# Reshaping a nanobody against a bacterial RNA 2',3'-cyclic phosphodiesterase

Target phosphodiesterase: MEELIRTFIAVEISKSVRDQISRLEQHLRKEGAKVGWVRPENLHLTLKFLGNVQSVRIEDVVGATQDAVQGIKPFALFFSGLGAFPSLKRPRVIWIGVEEGAVSLGRIQKELEEKLFQRGFAREEREFSPHLTIGRVKSQKGIGGLVSKLEKTQFESEKMRVEQIVVMRSDLKPTGAVYTPLGVCQLV

Starting nanobody: QVQLQESGGGTVQPGGSLKLSCSAAPEIVKYIEIMGWFRQAPGQEREFVAGIFWYSGITYYADSVKGRFTISRDNAMNAVYLQMNSVKAEDTAVYYCAADLIKDMSTNAEDYDYWGQGTQVTVSS

Predicted complex (target, then binder):
């Protein structure tokens, strides 16, 4: 029996930055809009989503990830600025931008695409644009207060250090998504 | 105003085939991560049928349609398709096209941000 594992590759968010974002989400929640806010423990910066991967291929994914980070030293990551897709005026997905560290993330993501493609995994054709999703708008009714708050709020995280890239399994449970590391690839 | 538009519904005999189409409005296309098909039979909740990652082409299916239905995309035409083969009476439903702006491989209707108006598929002898 060959198991399929929902697999993605991500940067974990430090506890201090998760706590800052949790406080931001609580502040934004007071506007009363219907938003599914990302729980702090589920915050990740996804570099590549692989979909359903056969369990026998997971070591290929981890190996490709280790190869992709070869020669990339630990670096600082700094989140700044609130944004939304499609726009702040009509938000569907609320996110925080990446200021410092975006170039290093881009290098890693580019190498991930190449190393995984060489091993038979699908290539993402869209240019990588790093951002940290914090909420999904569930209704546009009564959205005006949240829109105003998003436009006025200035957010900057503390800096965090990226020292590793993690290959993650995702399992949907009745209590929410559960993420389990499948491999940890250290930057040196 | 109309952001997703389905077409191709109709009546088909058991064991037959039908192809559904969905076009996405240009103003939303660049934000789409996943396109999906859902269906709703009378008295039932909407249920996931199939999904496709817009930019990688990765697909995933509900167990009830695996091997019978195929989702595909044409990025140049801003379109997604559902090829329905070996249809059964249980496939009778209104079929909805939907778009998810997050790359989460979701099968939950609440995670899809845009919806079409639906197209009826009826399997009858």
């Amino acid at each position: 029996m060959e198991e399929l594992i929902r697999t993605f590759i991500a940067v974990e968010i430090s506890k201090s930055v998760r706590d800052q974002i949790s406080r931001l989400e609580q502040h934004l929640r007071k506007e009363g809009a219907k938003v599914g806010w990302v729980r702090p423990e589920n915050l990740h910066l996804t570099l590549k989503f692989l979909g359903n991967v056969q369990s026998v291929r997971i070591e290929d994914v981890v190996g490709a990830t280790q190869d992709a980070v070869q020669g990339i030293k630990p670096f600082a990551l700094f989140f700044s600025g609130l944004g939304a897709f499609p726009s702040l005026k009509r938000p569907r997905v609320i996110w925080i931008g990446v200021e410092e560290g975006a170039v290093s993330l881009g290098r890693i993501q580019k190498e991930l695409e190449e190393k995984l493609f060489q091993r038979g995994f699908a290539r993402e054709e869209r240019e990588f644009s790093p951002h940290l999703t914090i909420g999904r708008v569930k209704s546009q009714k009564g959205i005006g207060g949240l829109v105003s708050k998003l436009e006025k709020t200035q957010f900057e995280s503390e800096k965090m250090r990226v020292e590793q890239i993690v290959v993650m399994r995702s399992d949907l449970k009745p209590t929410g998504a559960v993420y389990t590391p499948l491999g940890v690839c250290q930057l040196v | 105003q109309v952001q997703l538009q389905e077409s191709g519904g109709g009546t088909v005999q058991p064991g037959g085939s039908l192809k559904l189409s969905c076009s996405a409005a240009p103003e939303i296309v660049k934000y789409i991560e996943i396109m999906g098909w859902f269906r709703q039979a009378p008295g039932q909740e909407r249920e996931f049928v199939a999904g496709i990652f817009w930019y990688s082409g990765i697909t995933y299916y509900a167990d009830s349609v695996k091997g019978r239905f195929t989702i595909s995309r044409d990025n140049a035409m801003n379109a997604v398709y559902l090829q329905m083969n070996s249809v059964k009476a249980e496939d009778t439903a209104v079929y909805y096209c939907a778009a998810d702006l997050i790359k989460d491989m979701s099968t939950n209707a609440e995670d899809y941000d845009y919806w079409g108006q639906g197209t009826q598929v009826t399997v009858s002898s």

The site mixes nonpolar target residues, including F49, F85, P86 and V93, with the basic R92, R126, R136 and K138. All three binding loops (CDRs) of the nanobody reach it. Numbering is sequential along each chain, and residues belong to the binder unless labelled as the target's.

Every structure and every effect on binding here is computed, not measured. Each candidate is built from, and compared with, the best design so far, called the baseline.

## CDR1 and CDR2 aromatics

Y31K replaces a CDR1 tyrosine that rests on target F85 and P86 and hydrogen-bonds to the latter's backbone. The predicted effect on affinity is strongly detrimental. No reliable pose emerges, but lysine probably cannot supply the flat surface this patch accommodates.

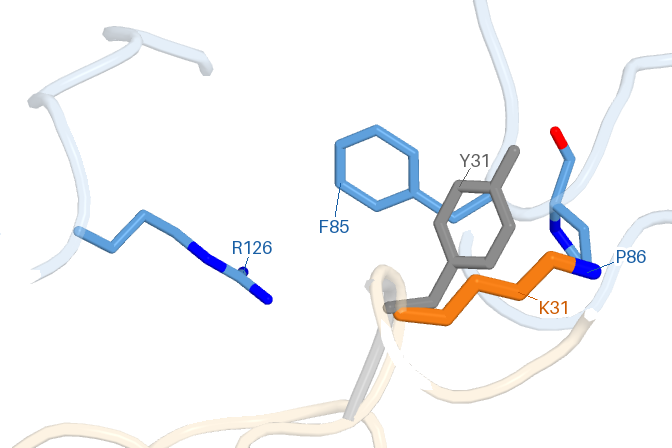
Y31K laid onto the earlier pose, with the old side chain gray, the new one orange, and target F85, P86 and R126 blue. Only one of the repeated predictions is pictured each time, with dashes for its possible hydrogen bonds; some don't hold up in repeat predictions, and the text doesn't count them.

F53M+Y55E+D111H alters two CDR2 rings, F53 against target F49 and Y55 against target E125 and R126, plus a CDR3 aspartate bonded to target R136 and K138. This binder is modelled as a far weaker hit than the baseline. Its placement is uncertain; losing rings or charge could matter, but no single replacement can be blamed.

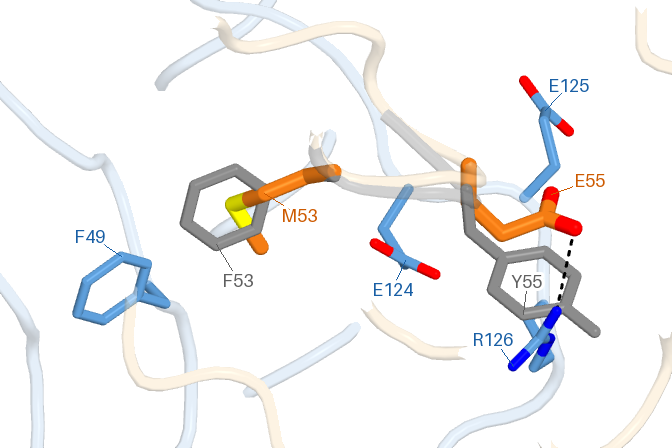
Y55E and F53M with target F49, E124, E125 and R126.

## CDR3 and the basic surface

Y114Q changes a tyrosine that only grazes target P86 and R92. Should it be made, recognition is expected to deteriorate. Q114 still brushes target R92, but Y31, I32 and D113 lose hydrogen bonds, suggesting that the ring helps position other residues.

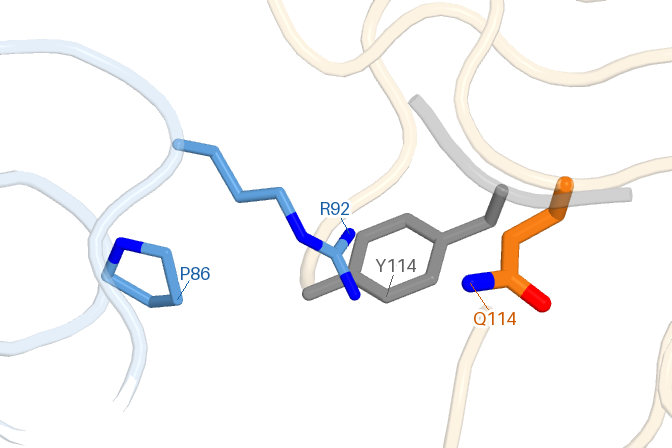
Y114Q with target P86 and R92.

E110W replaces a glutamate in faint contact with target R136 and K138. Essentially no effect on affinity is expected, and the baseline stays. W110 gains a backbone hydrogen bond to target K138, while its large ring apparently adds little.

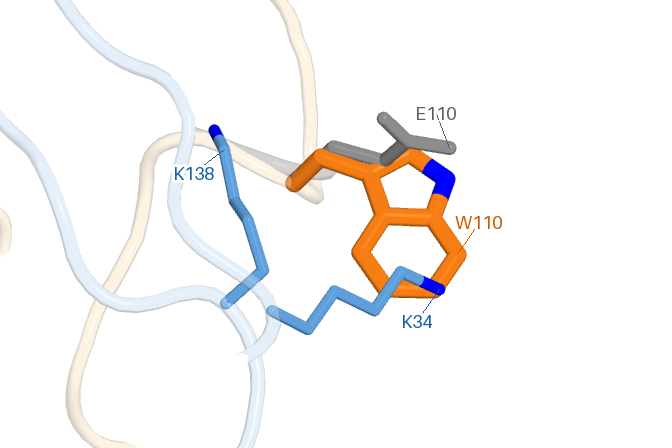
E110W with target K34 and K138.

I58V+D100N+D104N shortens a CDR2 side chain lying on target L50 and A122, and neutralizes two aspartates paired with target R136. The candidate is predicted to be a much weaker hit. It has no dependable pose. Lost charge pairing is a plausible cause, though the replacements cannot be separated.

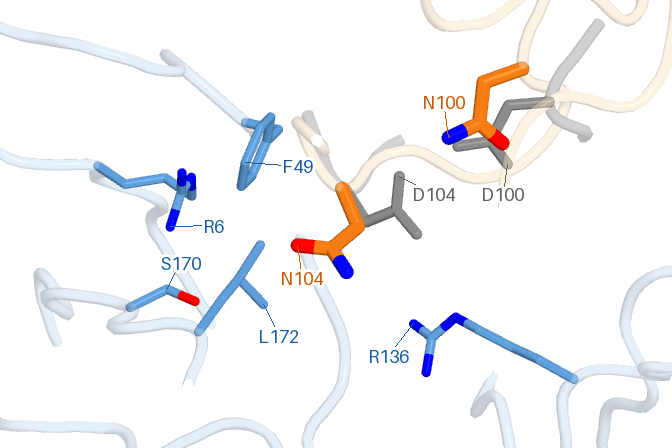
D104N and D100N with target R6, F49, R136, S170 and L172.

D104R reverses the charge of a residue that salt-bridges target R136 and makes a backbone hydrogen bond to target R6. With this change, predicted recognition continues about unaltered, so D104 stays. R104 sits near the like-charged target R92 and CDR1 loses contacts, but I102 and D113 gain interactions with that arginine, perhaps compensating.

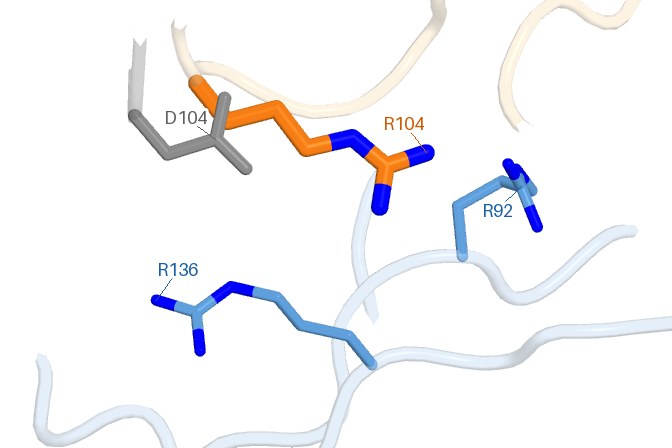
D104R with target R92 and R136.

D104W puts tryptophan in the same spot, by target R6 and R136. The computed effect on affinity is severely detrimental, and no trustworthy pose results. Since arginine is tolerated, rigid bulk is a likelier problem than the missing negative charge.

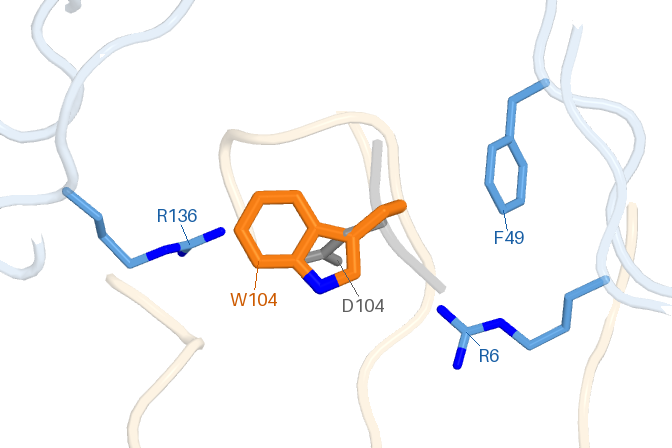
D104W overlaid on the earlier pose, with target R6, F49 and R136.

## The middle of CDR3

In F53L+N108Y+E110D, the outgoing F53 lies against target F49, N108 has no persistent partner, and E110 skims target R136 and K138. This binder is a stronger predicted hit and becomes the baseline. L53 keeps the contact with target F49, Y108 settles on target L172, K173 and P174, and D110 makes a backbone hydrogen bond to target K138. The newly covered surface may help, but this candidate alone cannot assign credit.

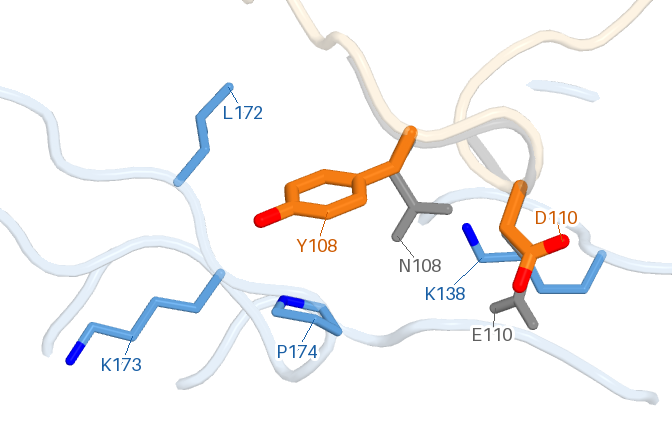
N108Y and E110D with target K138, L172, K173 and P174.

Y108D exchanges the ring on target L172, K173 and P174 for a short acid. Should it be made, modelled recognition will deteriorate. D108 finds no lasting contact, even with a target lysine nearby, which suggests that this patch rewards packing more than charge.

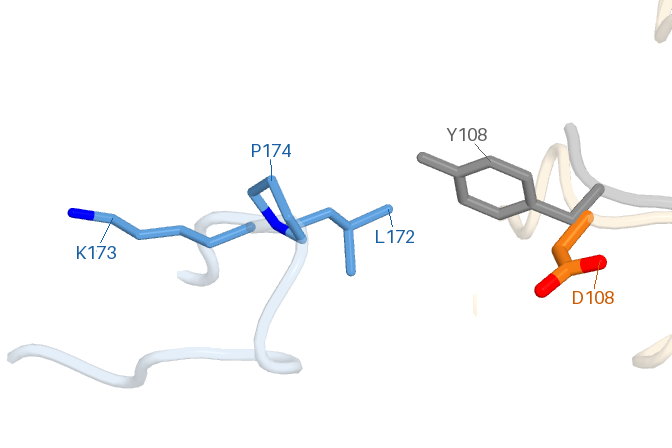
Y108D with target L172, K173 and P174.

S106H enlarges a serine that just reaches target L172. The expected effect on affinity is detrimental. H106 only brushes target R136, and Y55 loses its packing against target E125; these small shifts do not clearly explain the result.

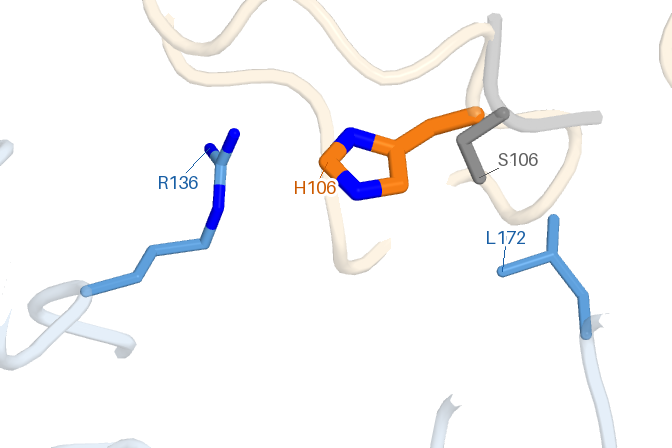
S106H with target R136 and L172.

## Around target R92 and R136

D113E lengthens an aspartate that salt-bridges target R136 and makes a backbone hydrogen bond to target R92. The result is a weaker predicted hit than the baseline. E113 pairs instead with target R90 and R92, and despite new contacts elsewhere, K30 and Y31 lose interactions. The extra reach seems to shift the interface, even though the charge is conserved.

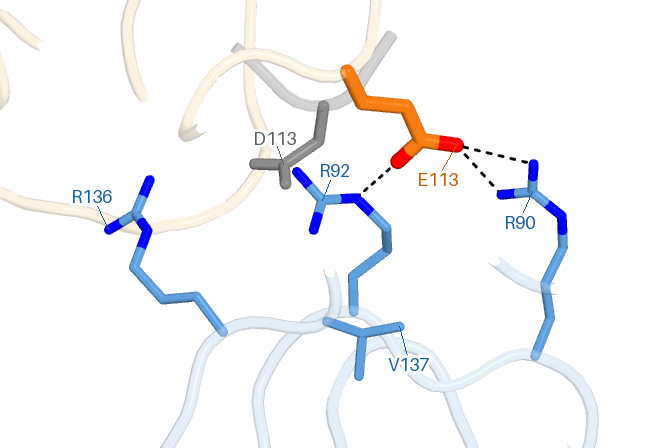
D113E with target R90, R92, R136 and V137.

L53I+D100E+L101V reshapes L53 on target F49, D100 paired with target R136, and L101 on target R92 and V93. With these replacements, recognition is predicted to decline. I53 and E100 keep their partners, but V101 no longer reaches target V93, D113 trades its bridge to target R136 for one to target R92, and CDR1 loses contacts. Precise shape probably matters, although the individual contributions are unknown.

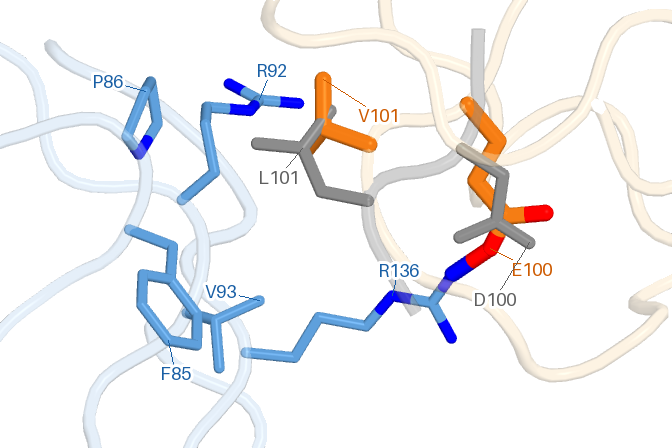
L101V and D100E with target F85, P86, R92, V93 and R136.

## Target F49 and the end of CDR1

K103L replaces a CDR3 lysine that lies along target F49 and salt-bridges target E124. Its predicted effect on affinity is beneficial, and it joins the baseline. L103 stays on target F49, while S56, I102 and M105 gain contacts with target E124, T133 and N52, respectively. The salt bridge goes, as do CDR1 backbone bonds to target R126. Leucine likely suits the aromatic neighbor and avoids bringing positive charge to a basic site.

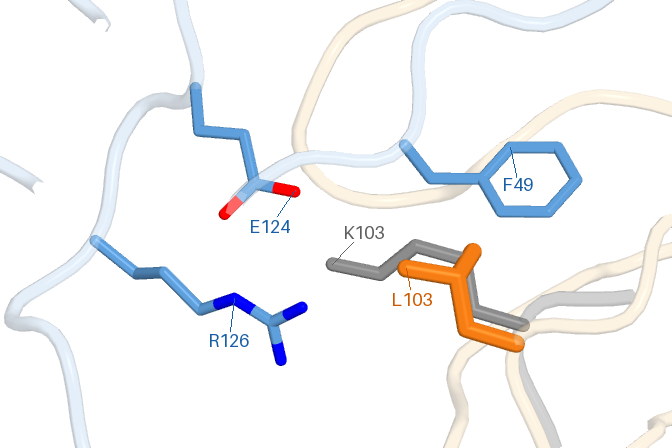
K103L with target F49, E124 and R126.

I34E places an acid at a CDR1 position with no regular target contact. This binder is computed to be a stronger hit and is carried forward. E34 also stays clear of the target; D104 gains contact with target L172, and D111 loses a salt bridge to target R136. The contacts do not explain the gain, though overall charge or loop shape might.

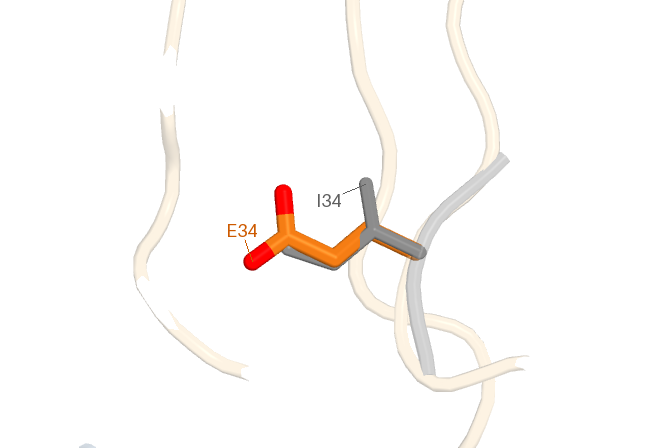
I34E, with no target residue near enough to draw.

## The flanks of CDR3

I102D puts a charge where isoleucine nestles against target V93 and R136. Should it be made, predicted recognition will deteriorate sharply. D102 hydrogen-bonds to target T133 and salt-bridges target R136, yet both it and L101 lose target V93. The new polar bonds probably cannot repay the lost packing and the cost of stripping water from a carboxylate.

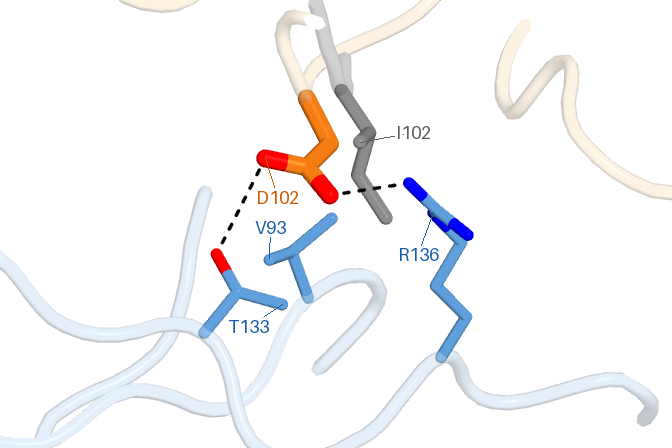
I102D with target V93, T133 and R136.

Y114N removes a ring that now leans on target R92. The modelled effect on affinity is heavily detrimental, with no credible pose. As glutamine also fares poorly here, an amide seems unable to provide the ring's support.

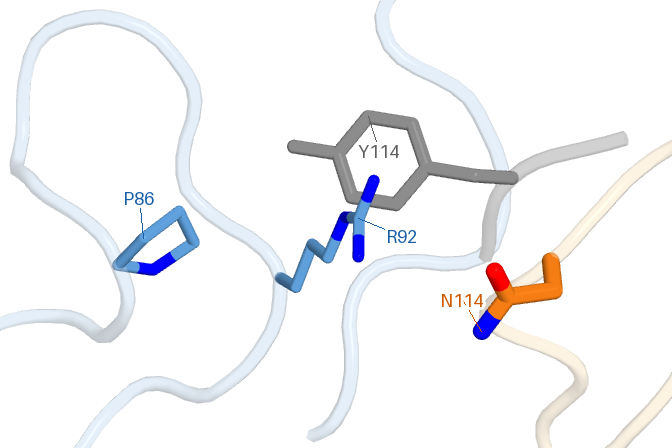
Y114N with target P86 and R92.

E33Q+L103Y+D104S changes E33, paired with target R126; L103, on target F49; and D104, touching target R136 and L172. This binder is predicted to be a far weaker hit than the baseline. It cannot be placed reliably. Lost salt bridges, crowding by tyrosine, or both could be responsible.

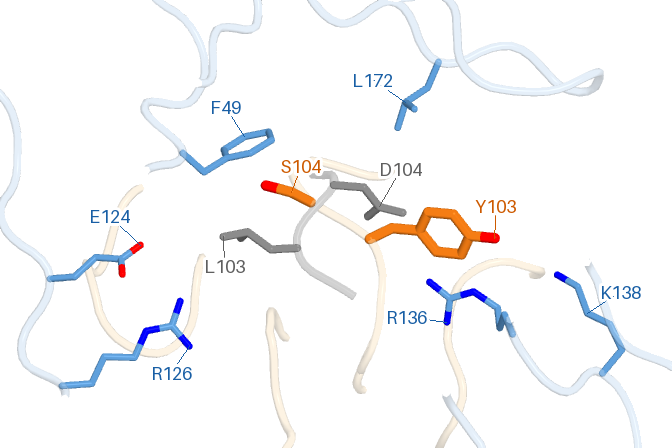
D104S and L103Y overlaid on the earlier pose, with target F49, E124, R126, R136, K138 and L172.

## The whole interface

The best design carries I34E+F53L+K103L+N108Y+E110D. It is predicted to bind far better than the starting nanobody, with a confidently modelled interface.

Final nanobody: QVQLQESGGGTVQPGGSLKLSCSAAPEIVKYIEEMGWFRQAPGQEREFVAGILWYSGITYYADSVKGRFTISRDNAMNAVYLQMNSVKAEDTAVYYCAADLILDMSTYADDYDYWGQGTQVTVSS

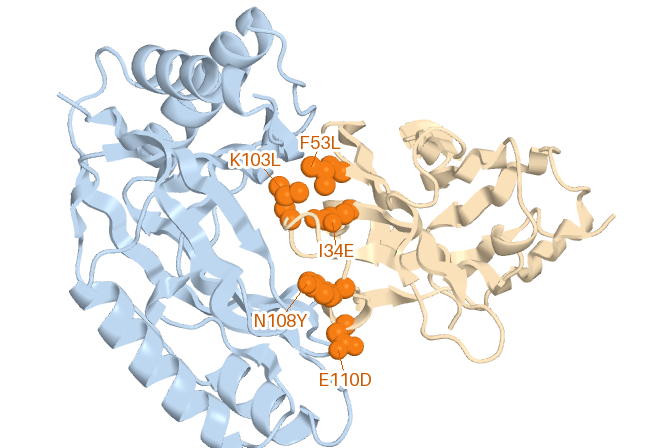
The final complex, with the target pale blue, the binder pale orange, and side chains that differ from the start as orange spheres.

The predictions favor aromatic rings at binder position 31 against target F85 and P86, at 108 against target L172, K173 and P174, and at 114 beside target R92. They favor aliphatic side chains at 101 and 102 against target V93, and at 103 against target F49. L53, Y55, I58 and M105 complete the modelled packing, though none is tested alone.

Acids meet the target's arginines: E33 pairs with target R126, and D100, D104 and D113 with target R136. The predictions prefer the shorter acid at 113 and glutamate over isoleucine at 34, while the charge at 104 appears negotiable. They argue against large rings at 104 or 106, against trading interface tyrosines for charged or amide side chains, and against an acid at 102, even one that gains a salt bridge.